Replacing residues in a nanobody against a DUF861 protein

The target, a DUF861 domain-containing protein from Pigmentiphaga aceris: MPVTVLSQTSTVALPEDGPLLASLTDPASRTGTLHIPLEGAGDNRTGVWECTPGRFARQLKNAELMHIVAGSCTFTPEGGEPHAISAGDTLFFPAHTRGMWEIHQTLRKVFVVFADIPEQ

The starting binder, a nanobody: QVQLQESGGGLVQAGGSLRLSCAASGSIFRTIFNGWYRQAPGKQRELVAVILTKMAAPADSVKGRFTISRDNAKNTVYLQMDSLRPEDTAVYYCNAQMWRRRPKQYWGQGTQVTVSS

Predicted complex (target, then binder):
């Protein structure tokens, strides 16, 4: 199995996703995503994601590990305390985590989305 | 399956109020997120307000004027629209996101709101 190296993740160009429909702000947050297939990792997904300033509600279906390489945001889980987040932080979000994101400075993350365990 | 039906639209003078309702019918396990969106002719559909299980927020463009709420016993989501302006004229769509085995979004057919000067 080859070793995969994600080089220069803070600056690599990302395919644009466009404006986020769920944005509560004007202008809407815009996102970009580079999906990176991982040989030997099953259905787990990794990549680089970027989001411009704005505010939006989100639920993560799958558990996700994120390392923030640039920017800053506040995430407020529903029923919980706000978390200030900035470059250098690493976060783990359990499956079905939901809450409000507010992006203050264009946020860029490297992520791993953990696959669901199939029902037997 | 799940169907969403908007009602309460109509013609109203600027400065007036309307209350939109969105009733859900069919099988529903859990509605986690509800939203109201609107689309004016020639514009992209935009979020107006969102409600999670415990939090609600209006979009900045309608903050202080529109309030989203939900009555779980009636399986109905509301949008209270106050201080209406001609630029609020649009078709308003109800949205629901549900989670069972995979995420699913549901949309109503829309209700017209027309605000005259």
């Amino acid at each position: 199995m080859p070793v995969t190296v994600l080089s220069q993740t803070s600056t690599v160009a990302l395919p644009e996703d466009g404006p986020l429909l769920a944005s509560l702000t004007d202008p809407a947050s815009r996102t970009g995503t580079l999906h990176i297939p991982l040989e030997g990792a099953g259905d787990n997904r990794t990549g680089v994601w970027e989001c411009t300033p704005g505010r939006f509600a989100r639920q993560l279906k799958n558990a996700e590990l994120m390392h923030i390489v640039a920017g800053s945001c506040t995430f407020t889980p529903e029923g919980g305390e706000p978390h200030a987040i900035s470059a250098g932080d690493t976060l783990f979000f359990p499956a079905h985590t939901r809450g409000m994101w507010e992006i203050h400075q264009t946020l860029r993350k490297v992520f791993v989305v953990f696959a669901d365990i199939p029902e037997q | 399956q799940v169907q969403l039906q908007e009602s309460g639209g109509g013609l109203v003078q600027a400065g007036g109020s309307l209350r939109l309702s969105c009733a859900a019918s069919g099988s529903i396990f859990r509605t986690i997120f509800n939203g109201w969106y609107r689309q004016a002719p020639g514009k992209q559909r935009e979020l107006v307000a969102v409600i999670l299980t415990k939090m609600a927020a209006p979009a900045d463009s309608v903050k202080g004027r529109f309030t989203i709420s939900r009555d779980n016993a009636k399986n109905t989501v509301y949008l209270q629209m106050d201080s209406l302006r001609p630029e609020d004229t649009a078709v308003y769509y109800c949205n629901a996101q549900m989670w069972r085995r995979r995420p699913k979004q549901y949309w109503g057919q829309g209700t017209q709101v027309t605000v005259s000067s």

The site combined strands carrying the target's Arg55, Ala57, Gln59, Arg98, Gly99 and Met100 with loops carrying Leu21 to Thr25, Lys61 and Glu78. The nanobody met it with all three CDR loops and part of its framework. Numbering runs sequentially along each chain, without an antibody scheme.

All structures and outcomes here came from computer prediction, with nothing measured at the bench. Each variant carried one replacement in the binder and was compared with the incumbent, the best design up to that point.

1. Trp99Ile replaced a CDR3 residue that hydrogen-bonded to the target's Gln59 and lay against both Gln59 and Lys61. The variant was predicted to associate about as readily as the incumbent, which stayed. Isoleucine kept only the packing on Gln59, suggesting that the large ring and its hydrogen bond added little net benefit.

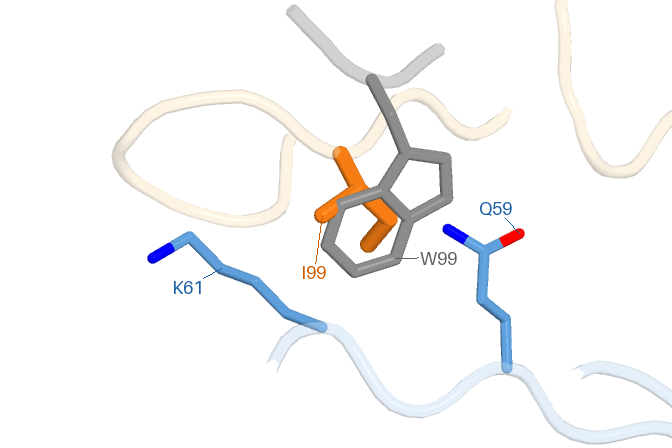
Trp99Ile near the target's Gln59 and Lys61, with the old side chain gray, the new one orange and target residues blue. Each close-up shows one of several predicted models, with close polar atoms joined by dashes; the text counts only contacts that most of the models share.

2. Pro58Leu changed a CDR2 residue that only grazed the target's Leu24 and Arg55. Affinity was estimated to be far lower than the incumbent's. The variant yielded no reliable bound structure. Proline restricts the backbone, so it may have shaped this stretch of the binder despite touching so little.

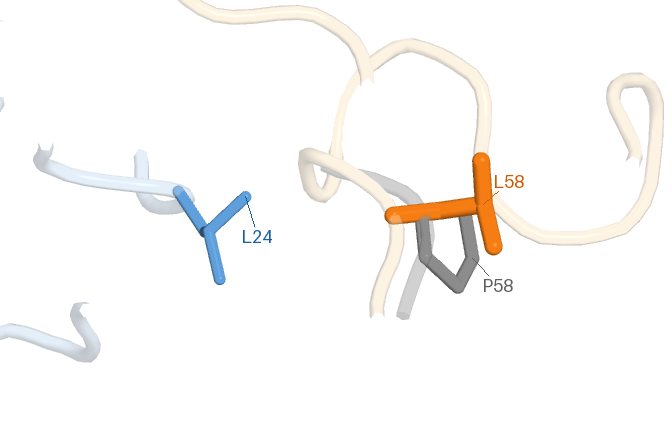
Pro58Leu with the target's Leu24.

3. Lys54Gly removed a CDR2 side chain that rested on the target's Glu78, to which the residue's backbone also hydrogen-bonded. The predicted outcome was a large loss of affinity, and the variant could not be placed with confidence. Glycine can still form backbone bonds, so a looser loop or the missing positive side chain beside an acid were likelier causes.

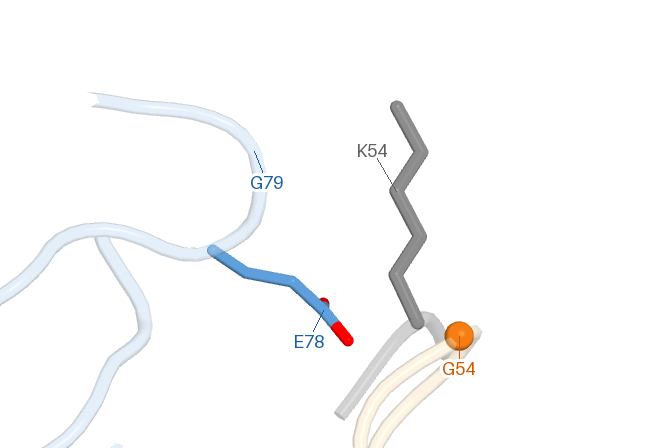
Lys54Gly, overlaid on the earlier design's pose, with the target's Glu78 and Gly79.

4. Ala57Ile enlarged a CDR2 residue in faint contact with the target's Leu24 and Met100. Following the replacement, modelled binding was sharply reduced, and no dependable complex emerged. Hydrophobic neighbors might seem to invite isoleucine, but there was probably too little room for a branched side chain.

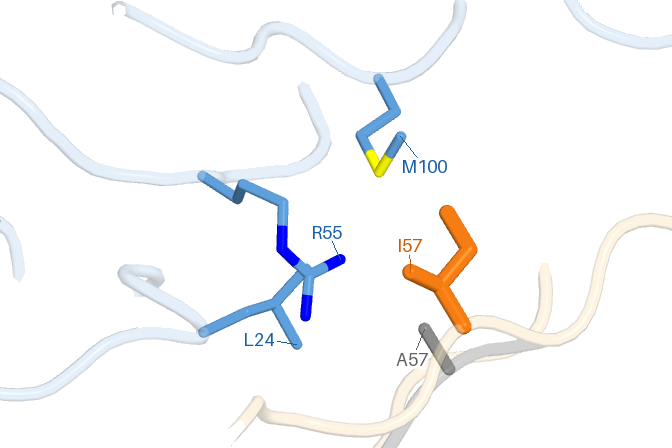
Ala57Ile among the target's Leu24, Arg55 and Met100.

5. Thr53Leu altered a CDR2 residue that hydrogen-bonded to the target's Glu78 through both backbone and side chain. The variant was expected to associate far less readily than the incumbent. Its placement was uncertain, but leucine has no hydroxyl and would plausibly have crowded the carboxylate with a nonpolar group.

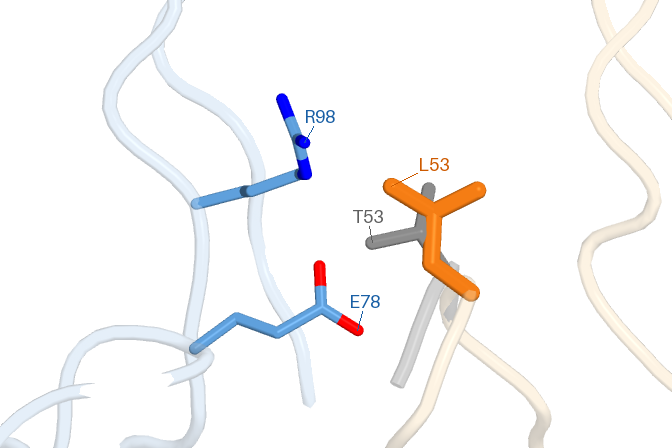
Thr53Leu, superposed on the earlier design's pose, with the target's Glu78 and Arg98.

6. Ala59Leu lengthened a CDR2 side chain that sat against the target's Leu24. Estimated affinity fell far below the incumbent's. Leucine touched the target's Thr25 as well as Leu24, and the binder's Pro58 gained a backbone hydrogen bond to the target's Arg55, but its Trp99 stopped packing on the target's Gln59. The added bulk may have shifted the binder enough to disturb the fit elsewhere.

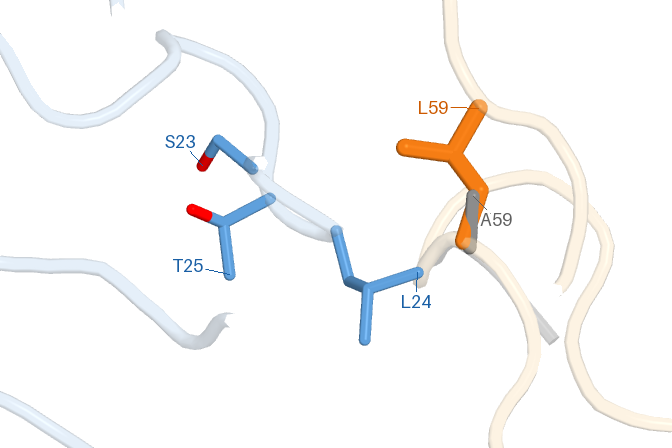
Ala59Leu beside the target's Ser23, Leu24 and Thr25.

7. Gln97Glu put a negative charge on a CDR3 residue with no persistent target contact. The prediction was a gain of affinity, and this variant became the incumbent. Glutamate made no lasting contact either, so contacts did not explain the gain. An effect on loop shape or a longer-range attraction to the target's basic residues was possible.

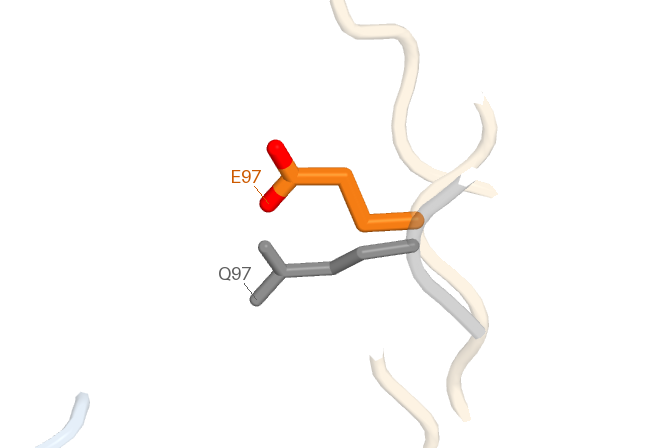
Gln97Glu, with no target residue near enough to draw.

8. Trp99Ile was tried again, now alongside Glu97, where the tryptophan lay against the target's Gln59, Lys61 and His96. Predicted binding was essentially unaltered, and the incumbent was kept. Isoleucine merely brushed Gln59, again suggesting that the ring's broad contact was worth little.

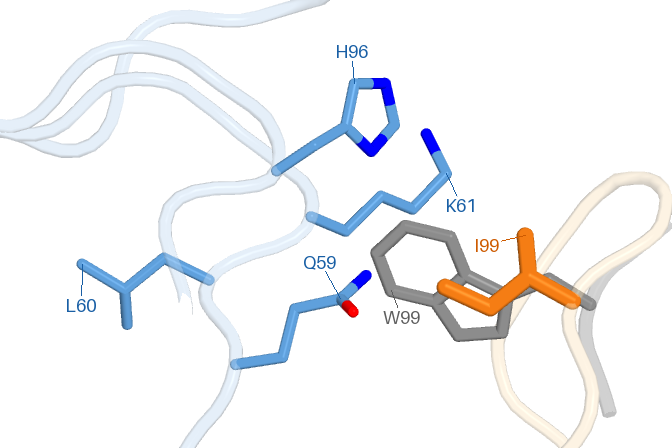
Trp99Ile with the target's Gln59, Leu60, Lys61 and His96.

9. Leu52Val shortened a CDR2 side chain nestled against the target's Ala57, Glu78 and Gly99. The variant was computed to associate much less readily than the incumbent and had no trustworthy bound structure. Alanine and glycine leave room for a partner to come close, and valine probably lacked the reach and shape to fill it.

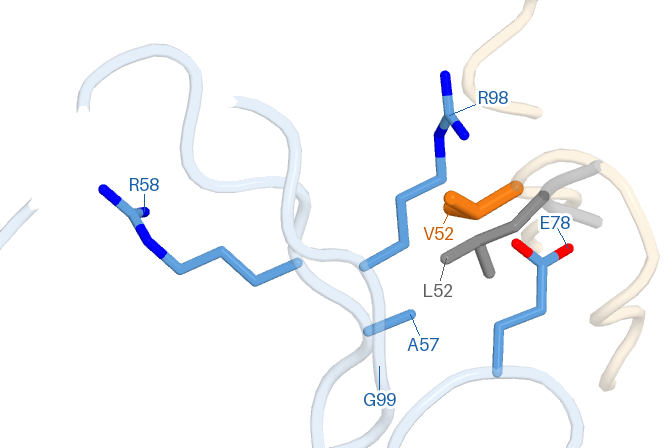
Leu52Val among the target's Ala57, Arg58, Glu78, Arg98 and Gly99.

10. Pro103Asn changed a CDR3 residue that had no regular contact with the target. Affinity was estimated to be close to that of the incumbent, which remained. Asparagine also stayed clear of the target, while the binder's Trp99 lost touch with the target's Lys61. Neither that contact nor this proline's rigidity seemed essential.

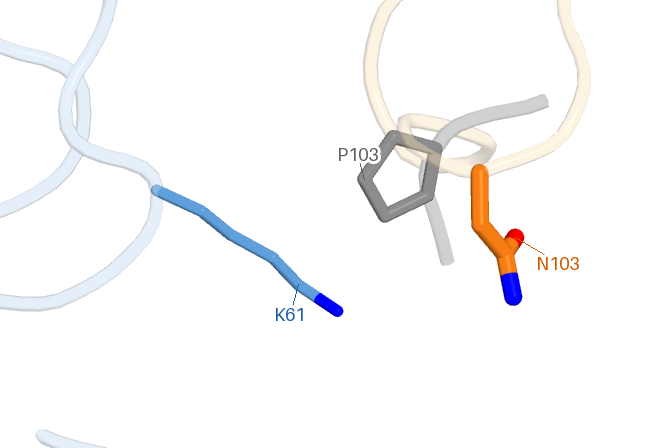
Pro103Asn near the target's Lys61.

11. Phe33Trp enlarged a CDR1 ring that packed against the target's Arg58 and Gln59. A large loss of affinity was predicted. Tryptophan kept the same partners, and the binder's Ile32 gained a backbone hydrogen bond to the target's Arg98. These contacts did not account for the loss, though the larger ring may have fitted only with strain.

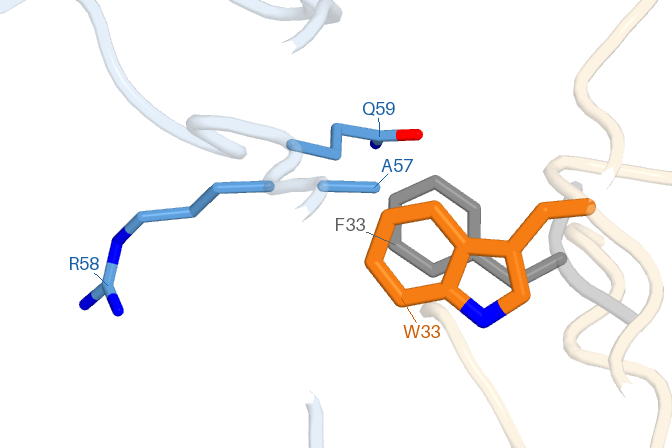
Phe33Trp against the target's Ala57, Arg58 and Gln59.

12. Thr53Ser removed a methyl group from a residue that, in this incumbent, hydrogen-bonded to the target's Arg98 and, through its backbone, to Glu78. Following the replacement, modelled binding was reduced. Serine kept only the backbone bond. The binder's Phe33 left the target's Arg58 and Gln59, while its Pro103 reached the target's Lys61. Taken with Thr53Leu, this suggested that the position needed a hydroxyl and that threonine's methyl helped orient it.

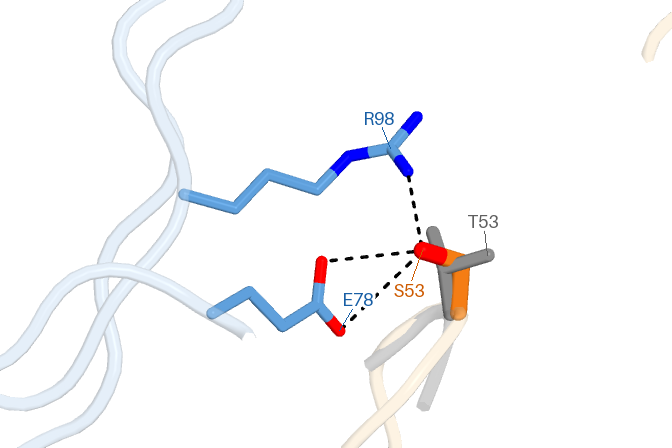
Thr53Ser with the target's Glu78 and Arg98.

13. Met55His replaced a CDR2 residue that lay on the target's Glu78 and Met100 and made a backbone hydrogen bond to Glu78. The variant was predicted to associate about as readily as the incumbent and was not adopted. Histidine kept its hold on Glu78 and added a side-chain hydrogen bond to it, but lost Met100. The polar gain may have offset the hydrophobic loss.

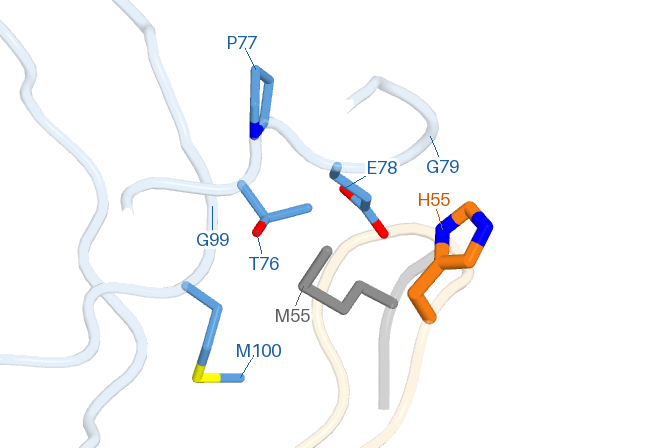
Met55His with the target's Thr76 to Gly79, Gly99 and Met100.

14. Leu52His put a polar ring where leucine had packed against the target's Ala57, Glu78 and Gly99. Its affinity was estimated to be far lower than the incumbent's. Histidine only skimmed the target's Ala57, Glu78 and Arg98. The binder's Phe33 lost the target's Arg58 and Gln59, while its Trp99 and Pro103 picked up the target's Arg98 and Lys61, respectively. Like valine, histidine apparently could not reproduce leucine's close fit.

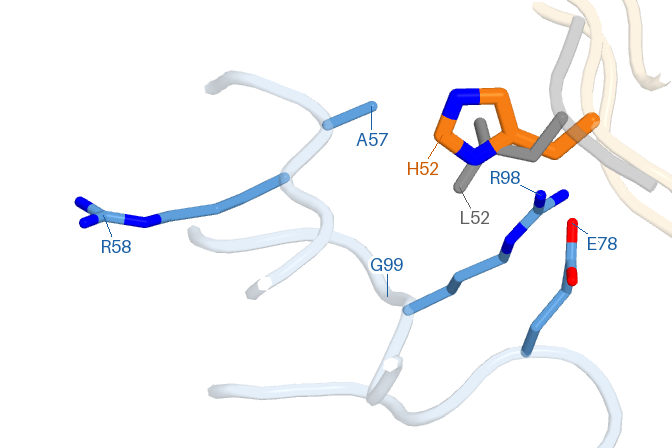
Leu52His among the target's Ala57, Arg58, Glu78, Arg98 and Gly99.

15. Ala59Ile placed a branched side chain where alanine met the target's Leu24. The predicted outcome was a loss of affinity. Isoleucine still touched Leu24, and the binder's Arg100 gained a backbone hydrogen bond to the target's Lys61, but its Phe33 came away from the target's Arg58 and Gln59. As with leucine here, extra bulk seemed to unsettle the wider interface.

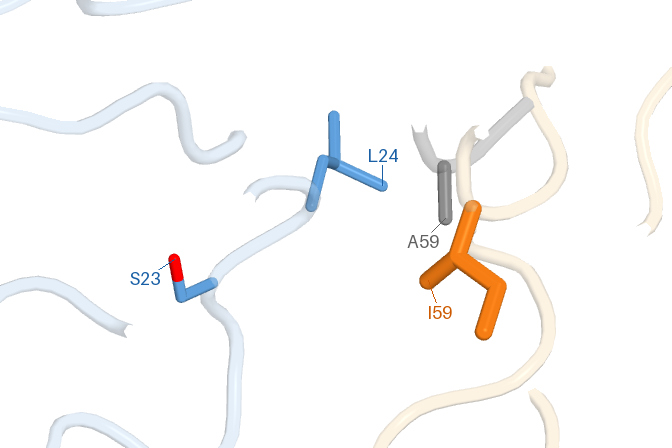
Ala59Ile beside the target's Ser23 and Leu24.

16. Arg101Lys swapped one basic residue for another at a CDR3 position that lightly touched the target's Lys61. Computed binding was about the same afterward, so the incumbent stood. Lysine made similarly slight contact, and the binder's Phe33 lost the target's Arg58. Either positive side chain seemed acceptable at this edge.

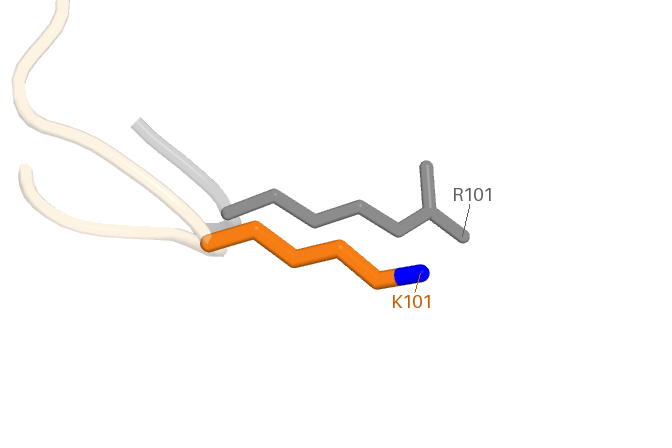
Arg101Lys, with no target residue within drawing range.

17. Phe33Met exchanged the ring lying on the target's Arg58 and Gln59 for a flexible chain. The variant was predicted to associate more readily than the incumbent and took its place. Methionine only grazed Gln59, while the binder's Ile32 gained a backbone hydrogen bond to the target's Arg98. That bond had also appeared with Phe33Trp, so it could not alone explain the gain. Together, the two variants suggested that a slimmer side chain relieved crowding.

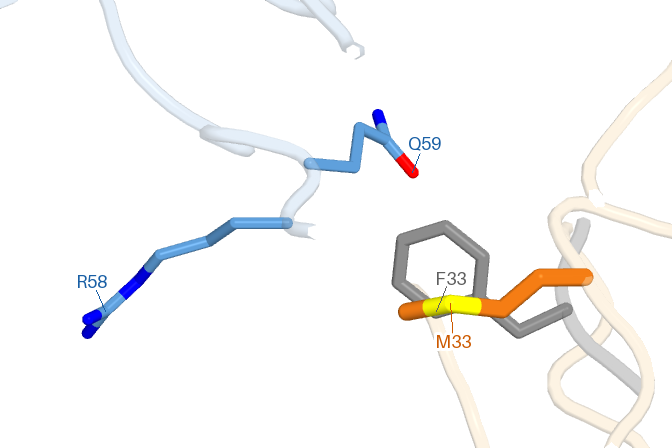
Phe33Met with the target's Arg58 and Gln59.

18. Trp99Ile was tested with both Met33 and Glu97 present, a setting in which tryptophan packed only on the target's His96. Affinity was estimated to be higher than the incumbent's, and the replacement was carried forward. Isoleucine settled against the target's Gln59 and Lys61. Since it had been neutral twice before, its benefit probably depended on Met33 changing the fit around the target's Gln59.

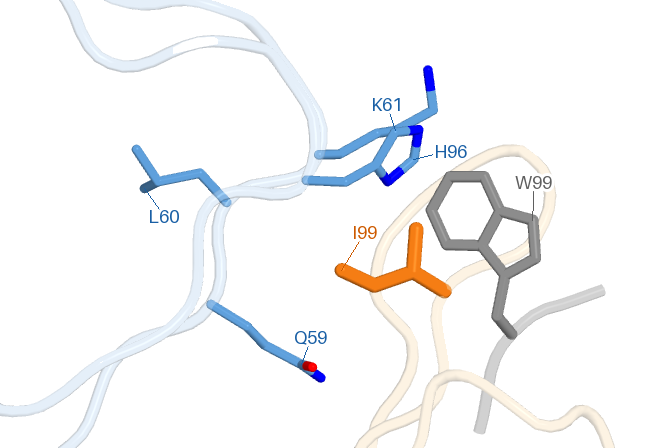
Trp99Ile in the Met33 design, with the target's Gln59, Leu60, Lys61 and His96.

19. Ile32Leu changed a CDR1 residue whose backbone hydrogen-bonded to the target's Arg98. No appreciable change in affinity was predicted, and the incumbent was retained. Leucine preserved the bond, as was reasonable for an interaction made by the main chain.

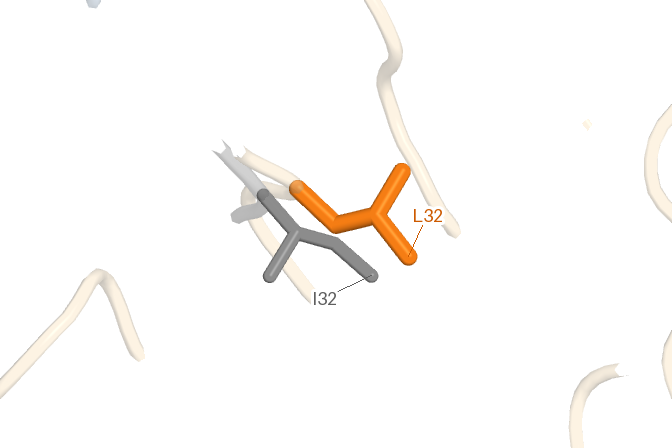
Ile32Leu, with no target residue close enough to appear.

The best design was Phe33Met/Gln97Glu/Trp99Ile, predicted to bind far better than the starting nanobody, with a confidently modelled interface.

Its sequence: QVQLQESGGGLVQAGGSLRLSCAASGSIFRTIMNGWYRQAPGKQRELVAVILTKMAAPADSVKGRFTISRDNAKNTVYLQMDSLRPEDTAVYYCNAEMIRRRPKQYWGQGTQVTVSS

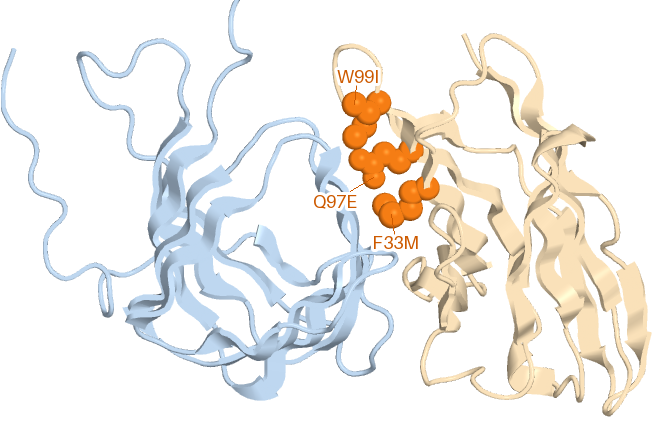
The whole final complex, with the target pale blue, the binder pale orange and the side chains that differ from the start as orange spheres.

The predictions favored a binder that preserved the CDR2 grip around the target's Glu78. That meant leucine at 52 against the target's Gly99, threonine at 53 bonding to the target's Glu78 and Arg98, and lysine over glycine at 54. Position 55 accepted methionine or histidine. Near the target's Leu24, they favored proline at 58 and small alanines at 57 and 59.

The binder's framework also carried the interface, although it was never varied. Its Tyr37 and Trp107 covered the target's Leu21, and its Leu47 met the target's Ala22 and Leu24. Its Asp60 paired backbones with the target's Leu24 and formed a salt bridge with the target's Arg55.

Around the target's Gln59 and Lys61, the predictions favored methionine at 33 and, in its company, isoleucine at 99. They also preferred glutamate at 97, which in the final model lay against the target's Gln59 and hydrogen-bonded to it through the backbone. Positions 32, 101 and 103 tolerated the replacements tried. They disfavored extra bulk at 33, 57 or 59, and changes to the shape or flexibility of positions 52 to 54 and 58, even when a variant gained new contacts.